Client: The target is a DUF3509 domain-containing protein from Pseudomonas: MNTYLAQLAVEVAERYVIQTERHAEGLSISCRDLKGNLVASRILTAKQLRNASLVSLVMADLKSVLLAPQPLPPITPLPESLHPSAS

The starting antibody Fv, with heavy (HC) and light (LC) chains each numbered sequentially, is: VH: QVQLQESGPGLVKPSETLSLTCTVSGGSVSSGFDFWGWIRQPPGKGLEWIGSIFAAEITLYNPSLKSRVTISVDTSKNQFSLKMNSMTAADTAVYYCARMSRLYGGYLVSFLQRVVQYWGQGTLVTVSS VL: QSALTQPPSVSGAPGQRVAISCTGSSAKIRYRHGVHWYQQLPRTAPKLLIYGNNKRPSGVPDRFSGSQSGTSASLVITGLQPEDEADYFCQSIDPDLFVTVFGTGTKVTVL

In silico complex, binder last:
Amino acid sequence: MNTYLAQLAVEVAERYVIQTERHAEGLSISCRDLKGNLVASRILTAKQLRNASLVSLVMADLKSVLLAPQPLPPITPLPESLHPSAS
Amino acid sequence: QVQLQESGPGLVKPSETLSLTCTVSGGSVSSGFDFWGWIRQPPGKGLEWIGSIFAAEITLYNPSLKSRVTISVDTSKNQFSLKMNSMTAADTAVYYCARMSRLYGGYLVSFLQRVVQYWGQGTLVTVSS
Amino acid sequence: QSALTQPPSVSGAPGQRVAISCTGSSAKIRYRHGVHWYQQLPRTAPKLLIYGNNKRPSGVPDRFSGSQSGTSASLVITGLQPEDEADYFCQSIDPDLFVTVFGTGTKVTVL
């Protein structure tokens, strides 16, 4: 995981900065353009991280998106629908 | 525009293997963006996702069908195919191939968000002796 | 595999408003990652109607709208027309199993 993301970060460094954050709930991967705008984000729960096939899919999907010829546009944050715990 | 066409037999005997092929135009089955999938609908009933393939390589299957389903790609013909073993009468359905398109914008946190944007016409497969 | 629950049927007169609910059966089925809706006219393939909870693809009239809250999503048809008589399916994903899950389907009848 860390080696794959480190290699991808080098491959895309002319366009994007990749940041990862590991915590008890899982792994967050954030990709920003060189102006600091968020262009991609992936969140894997601890349960999902134990699924090797899923991890392979997430990494392959992310790589394809970041290496596409067209630059990713900035994304907007989801509204409060980032699934408030109270609902 | 993307177009999808199912081909294969309309009649299958019990215990035999179903083999369907989807021919794609207006897109590449080996792209790293969309899922290419199979969905079925028994007559008068709801939709059931069978499985999908991504980048001509990575497959996801409905767990209830996984033991008897294989999805594959022929990139030279721009086709993807479904094989389903051990067919029974309960497998009688209209079978659709589909492009499950990636959404852009938002967080992309839901990389699993694929919307079935393009459906084939559907082909009825009857399992009967 | 769990299905998303929809009412089996709803009906309305032309011009009326109808709503179709789509509810997850467990905490494992979450709608915040995108609930999509499909219209299936008689003897035809389904057609994408709403994606990402509330977005309409080109060509879908604005009398169709979608929303999502908690574990439930809703499709609303205002100004009901005779051509809206069809089956409607919601779709989401089970994030733990990565399984595409469809709703049980709702027949809309125009009176």

Consultant: Every structure here is model-generated, and every binding effect is predicted from those interfaces rather than measured.

Client: For binding to the target, is the HC F54G/LC R32Y candidate an upgrade or a downgrade?

Consultant: A predicted downgrade. It removes an aromatic ring from CDR-H2 and trades a positive charge for a ring in CDR-L1. Neither this candidate nor the start can be placed reliably on the target, so contacts offer no explanation. The start remains the parent, the design that edits build on.

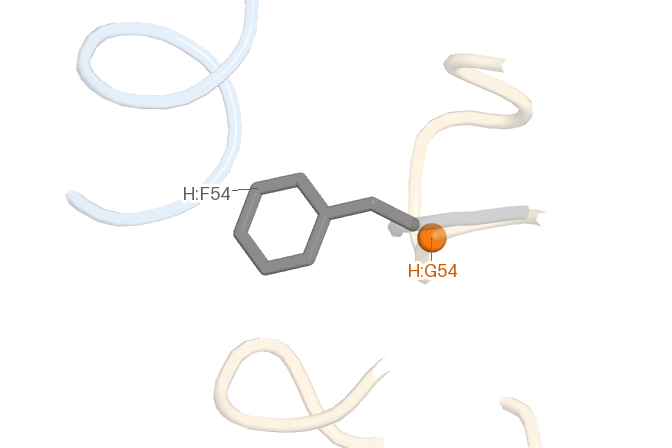
HC F54G, with the old binder laid onto the new pose and no target residue close enough to draw; close-ups show old side chains gray, new ones orange and target residues blue. In every panel, a dashed line is a polar contact in that particular model; the text counts only contacts that most of the models share.

Client: Tell me whether HC I58H/L108P affects how the antibody binds the target.

Consultant: It seems to: predicted binding improves, and this becomes the parent. A well-defined pose now appears. In CDR-H2, His58 hydrogen-bonds to target Ser56 and rests against Ser56, Leu57 and Ala60 on a helix. In CDR-H3, Pro108 nestles against target Ser41, Ile43 and Leu78. Histidine offers a polar group that isoleucine lacks, and proline may stiffen the loop, but the edits arrive together, so neither gets sole credit.

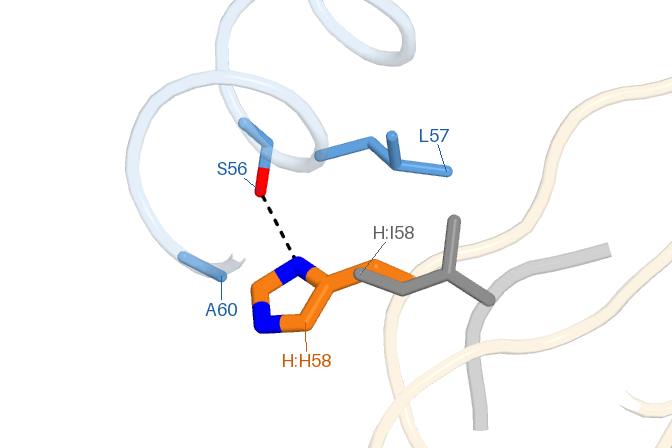
HC I58H with target Ser56, Leu57 and Ala60.

Client: Would HC F35P be a step backward for this binder?

Consultant: Yes, predicted binding worsens sharply. Phe35 in CDR-H1 leans on target Leu57, and with proline there the model finds no dependable pose. Losing the ring probably uncovers that leucine, and proline may also distort the antibody's backbone. Phe35 stays.

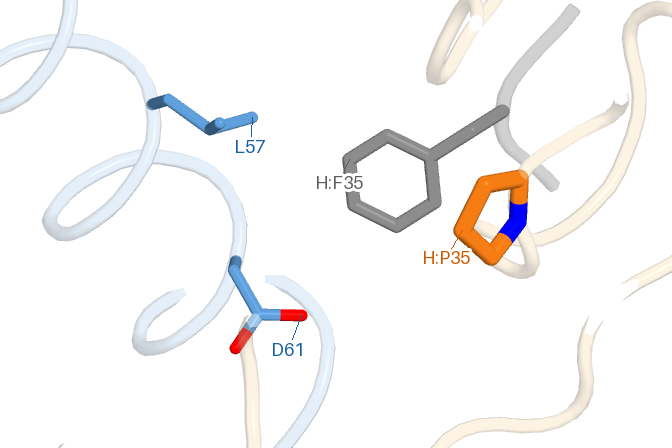
HC F35P with target Leu57 and Asp61.

Client: Is HC A55Q an upgrade or a downgrade?

Consultant: An upgrade in the predictions, and it is carried forward. Ala55 in CDR-H2 has no consistent contact, while the longer glutamine just grazes target Ala60 and Ser64. The pose shifts, bringing HC Phe33 against target Ala68 and HC Leu60 against target Leu57. The benefit may owe more to that repositioning than to glutamine's own light touch.

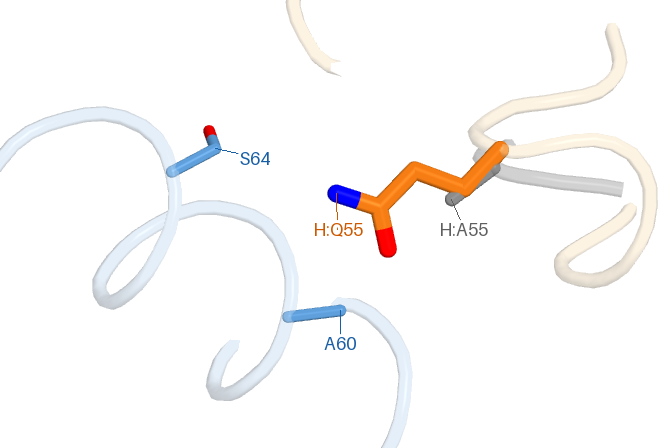
HC A55Q with target Ala60 and Ser64.

Client: Tell me whether HC R102S affects binding.

Consultant: It seems to: modelled binding weakens greatly. Arg102 in CDR-H3 forms a salt bridge with target Asp61, hydrogen-bonds to Ser64 and lies against Val65. Serine has neither the charge nor the reach for that combination, which plausibly explains why the pose becomes uncertain. The parent keeps its arginine.

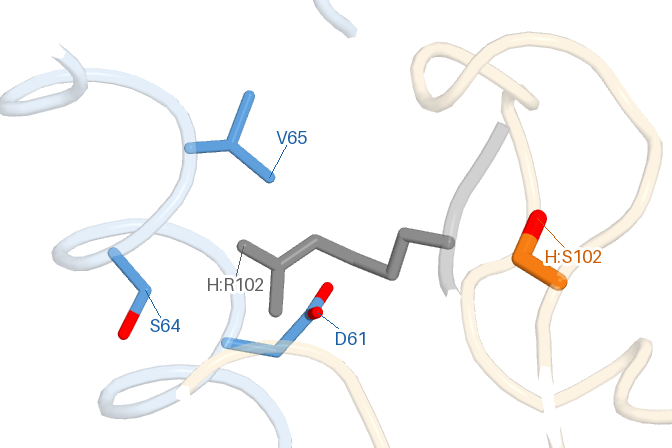
HC R102S with target Asp61, Ser64 and Val65.

Client: Would LC L97D be a step backward?

Consultant: No, a predicted step forward, making this the parent. Leu97 in CDR-L3 only brushes target Leu54, and aspartate makes no lasting contact. Replacing a little-used hydrophobic side chain with a water-friendly one may help, but the contacts don't establish a reason.

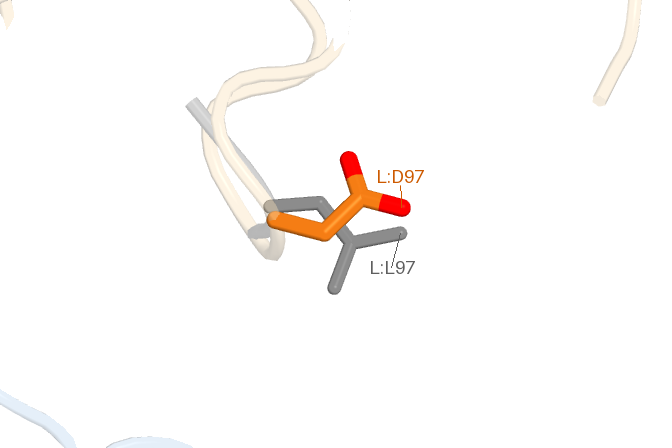
LC L97D, with no target residue close enough to draw.

Client: For binding, is HC V109N/LC K28S an upgrade or a downgrade?

Consultant: A large predicted downgrade, so neither edit is kept. Val109 in CDR-H3 sits against target Pro84, whereas asparagine contacts target Ile43 and hydrogen-bonds to its backbone. The pose moves, HC Phe54 leaves target Leu57, and the backbone hydrogen bonds from HC Gly105 and Gly106 to target Arg42 and Ser41 disappear. LC position 28, in CDR-L1, has no regular contact with either side chain. This candidate alone cannot divide the blame.

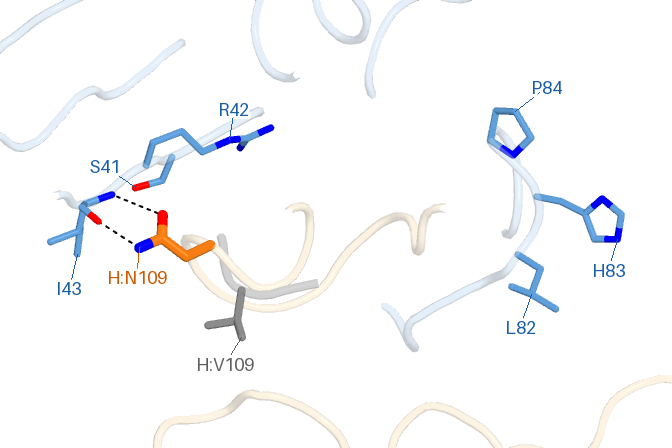
HC V109N with target Ser41, Arg42, Ile43, Leu82, His83 and Pro84.

Client: Tell me whether HC V109N by itself affects binding.

Consultant: It seems to: computed binding weakens, and the parent stands. Asparagine again trades target Pro84 for Ile43, and the pose shifts. HC Leu112 gains target Val58, but HC Leu60 loses target Leu57 and HC Gly105 loses its bond to target Arg42. HC Arg102 gives up target Ser64 and approaches the like-charged Arg42. The new hydrogen bond apparently costs more than it brings. The paired candidate fares worse still, suggesting that LC K28S adds harm there.

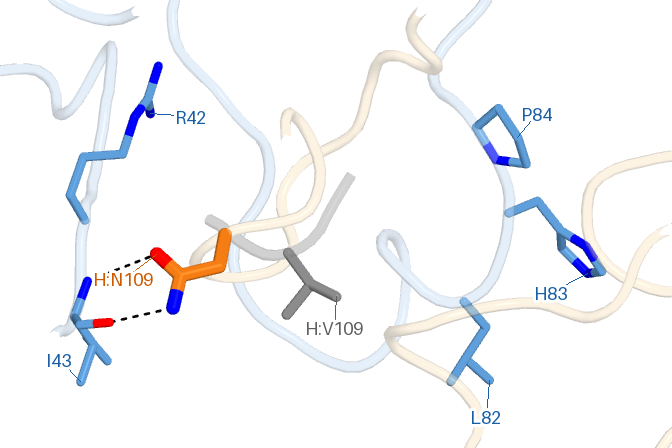
HC V109N with target Arg42, Ile43, Leu82, His83 and Pro84.

Client: Would LC P95I be a step backward for this binder?

Consultant: Yes, predicted binding falls steeply, so Pro95 stays. Both residues at this CDR-L3 position make a backbone hydrogen bond to target Gln48, but only proline fits against target Pro84. HC Gly105, Tyr107 and Pro108 also lose their contacts with target Arg42, Ile75 and Ile43, respectively. Proline's ring may provide a shape that supports CDR-H3 as well, which hydrophobic bulk alone cannot replace.

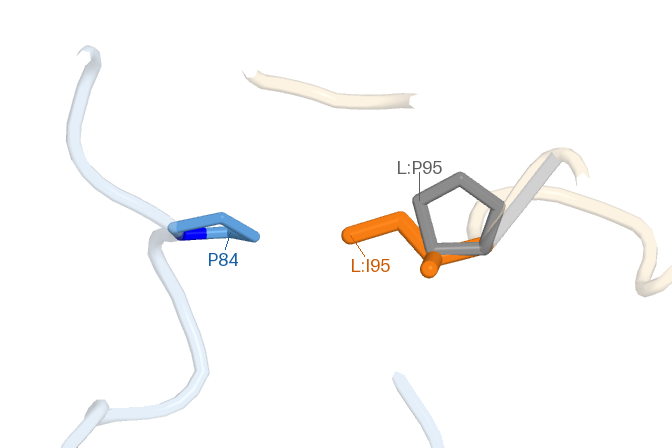
LC P95I with target Pro84.

Client: Is HC G106L an upgrade or a downgrade?

Consultant: A downgrade, as modelled, and it is dropped. Gly106 in CDR-H3 bonds backbone to backbone with Ser41 on a target strand. Leucine reaches target Val39 instead, while the pose shifts, HC Gly105 loses its bond to target Arg42 and HC Pro108 leaves Ser41. Glycine's small size and flexibility probably let the loop lie close along this strand.

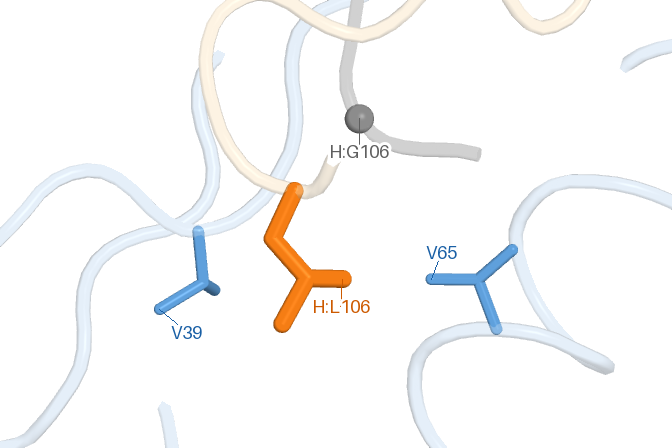
HC G106L with target Val39 and Val65, the old binder laid onto the new pose.

Client: Tell me whether HC F111Y affects binding.

Consultant: It doesn't appear to in the predictions, so the parent is unchanged. Either ring in this CDR-H3 position lies against target Arg42 and Val58. Tyrosine adds a hydrogen bond to the backbone of target Ile43, and LC Phe98 picks up target Val58. However, HC Arg102 loses target Val65, and HC Arg114 loses its salt bridge with target Asp61. The gains and losses seem to cancel.

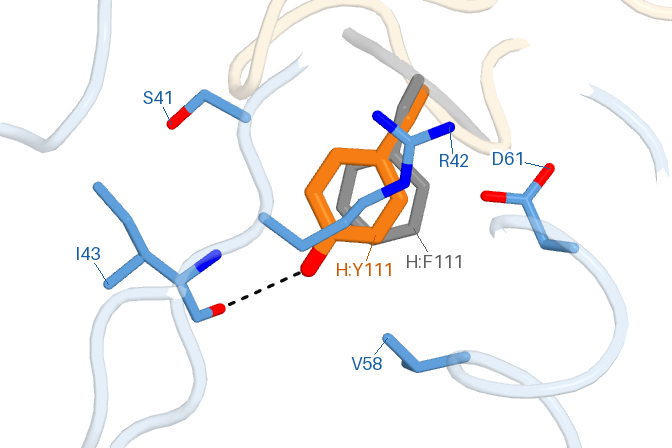
HC F111Y with target Ser41, Arg42, Ile43, Val58 and Asp61.

Client: Would LC R32M be a step backward?

Consultant: No, the prediction is more like standing still. Arg32 in CDR-L1 rests on target Pro79. Methionine holds no steady contact, but HC Tyr107 gains one with neighbouring target Leu78, which may compensate. The edit is not carried forward.

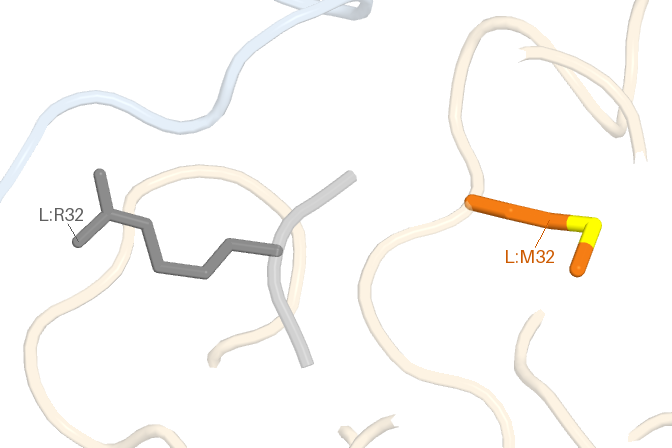
LC R32M, with the old binder laid onto the new pose and no target residue close enough to draw.

Client: Is LC Y31L an upgrade or a downgrade?

Consultant: Neither; a sideways move in predicted binding. This CDR-L1 position makes no persistent contact as tyrosine or leucine, which fits its tolerance of the swap. The parent keeps Tyr31.

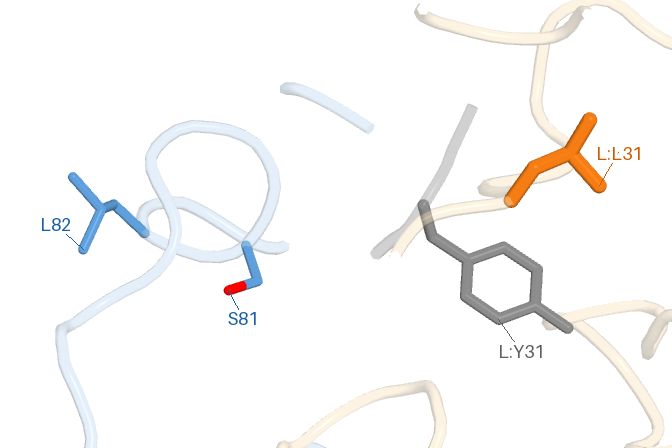
LC Y31L with target Ser81 and Leu82.

Client: Tell me whether HC L112N/LC R30H affects binding.

Consultant: It seems to: binding is expected to weaken, so both are set aside. Leu112 in CDR-H3 presses against target Leu57 and Asp61, while asparagine only skims Asp61. In CDR-L1, histidine loses Arg30's faint contact with target His83. The pose shifts, and HC Gly105, Gly106 and Pro108 lose contacts with target Arg42 or Ser41, although Pro108 gains a backbone hydrogen bond to Arg42 and LC Phe98 meets target Val58. Less hydrophobic cover on the helix is a plausible cause, but neither edit is tested alone.

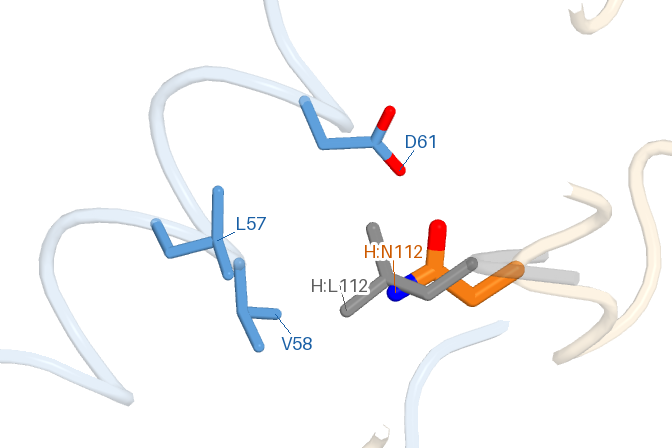
HC L112N with target Leu57, Val58 and Asp61.

Client: Would LC D97E be a step backward?

Consultant: Yes, predicted binding becomes far worse, and Asp97 stays. Neither acid holds a stable contact with the target, yet the pose moves. HC Phe54 leaves target Leu57, and HC Gly105 and Gly106 lose their hydrogen bonds to the target strand. The local contacts don't explain why one extra methylene does so much, but charge alone is evidently not enough here.

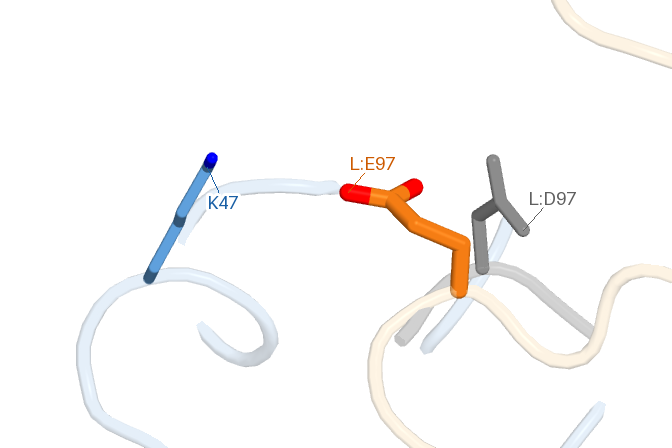
LC D97E with target Lys47.

Client: Which design comes out best overall?

Consultant: The one carrying HC A55Q/I58H/L108P and LC L97D. It is predicted to bind far better than the start, with a confidently modelled interface: VH: QVQLQESGPGLVKPSETLSLTCTVSGGSVSSGFDFWGWIRQPPGKGLEWIGSIFQAEHTLYNPSLKSRVTISVDTSKNQFSLKMNSMTAADTAVYYCARMSRLYGGYPVSFLQRVVQYWGQGTLVTVSS VL: QSALTQPPSVSGAPGQRVAISCTGSSAKIRYRHGVHWYQQLPRTAPKLLIYGNNKRPSGVPDRFSGSQSGTSASLVITGLQPEDEADYFCQSIDPDDFVTVFGTGTKVTVL

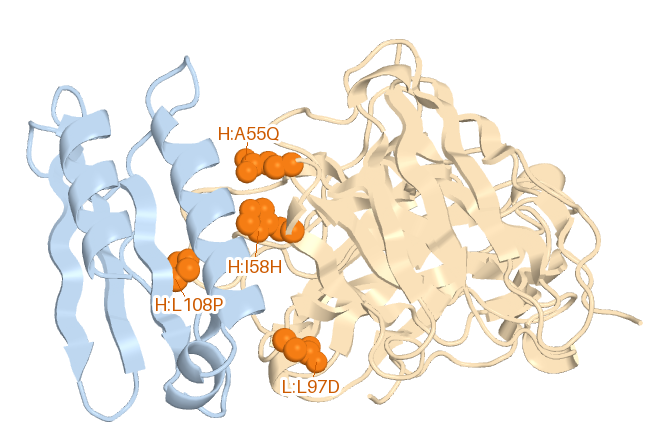
The whole final complex, with the target pale blue, the binder pale orange and side chains that differ from the start as orange spheres.

Client: What does this target want from a binder?

Consultant: The predictions favor a grip on three areas. On the target helix, Leu57 is best surrounded by hydrophobic side chains, here HC Phe35, Phe54, Leu60 and Leu112. Nearby, HC His58 supplies a hydrogen bond to target Ser56, the long, positive HC Arg102 and Arg114 pair with target Asp61, and glutamine is preferred to alanine at HC position 55.

Along the target strand from Ser41 to Ile43, they favor a close-fitting CDR-H3, with Gly105 and Gly106 bonding through their backbones, a compact Pro108, and either phenylalanine or tyrosine at position 111. On the target's proline-rich tail, they favor nonpolar packing, with HC Tyr107 against target Ile75, and HC Val109 and LC Pro95 against target Pro84.

The predictions argue against shortening HC Arg102, putting proline at HC position 35, adding bulk at HC Gly106, making HC Val109 polar or giving up LC Pro95. LC positions 31 and 32 tolerate the single swaps tried, but LC position 97 prefers aspartate to leucine or glutamate despite making no steady contact. Above all, they disfavor gaining a new contact at the expense of the backbone hydrogen bonds to the target strand.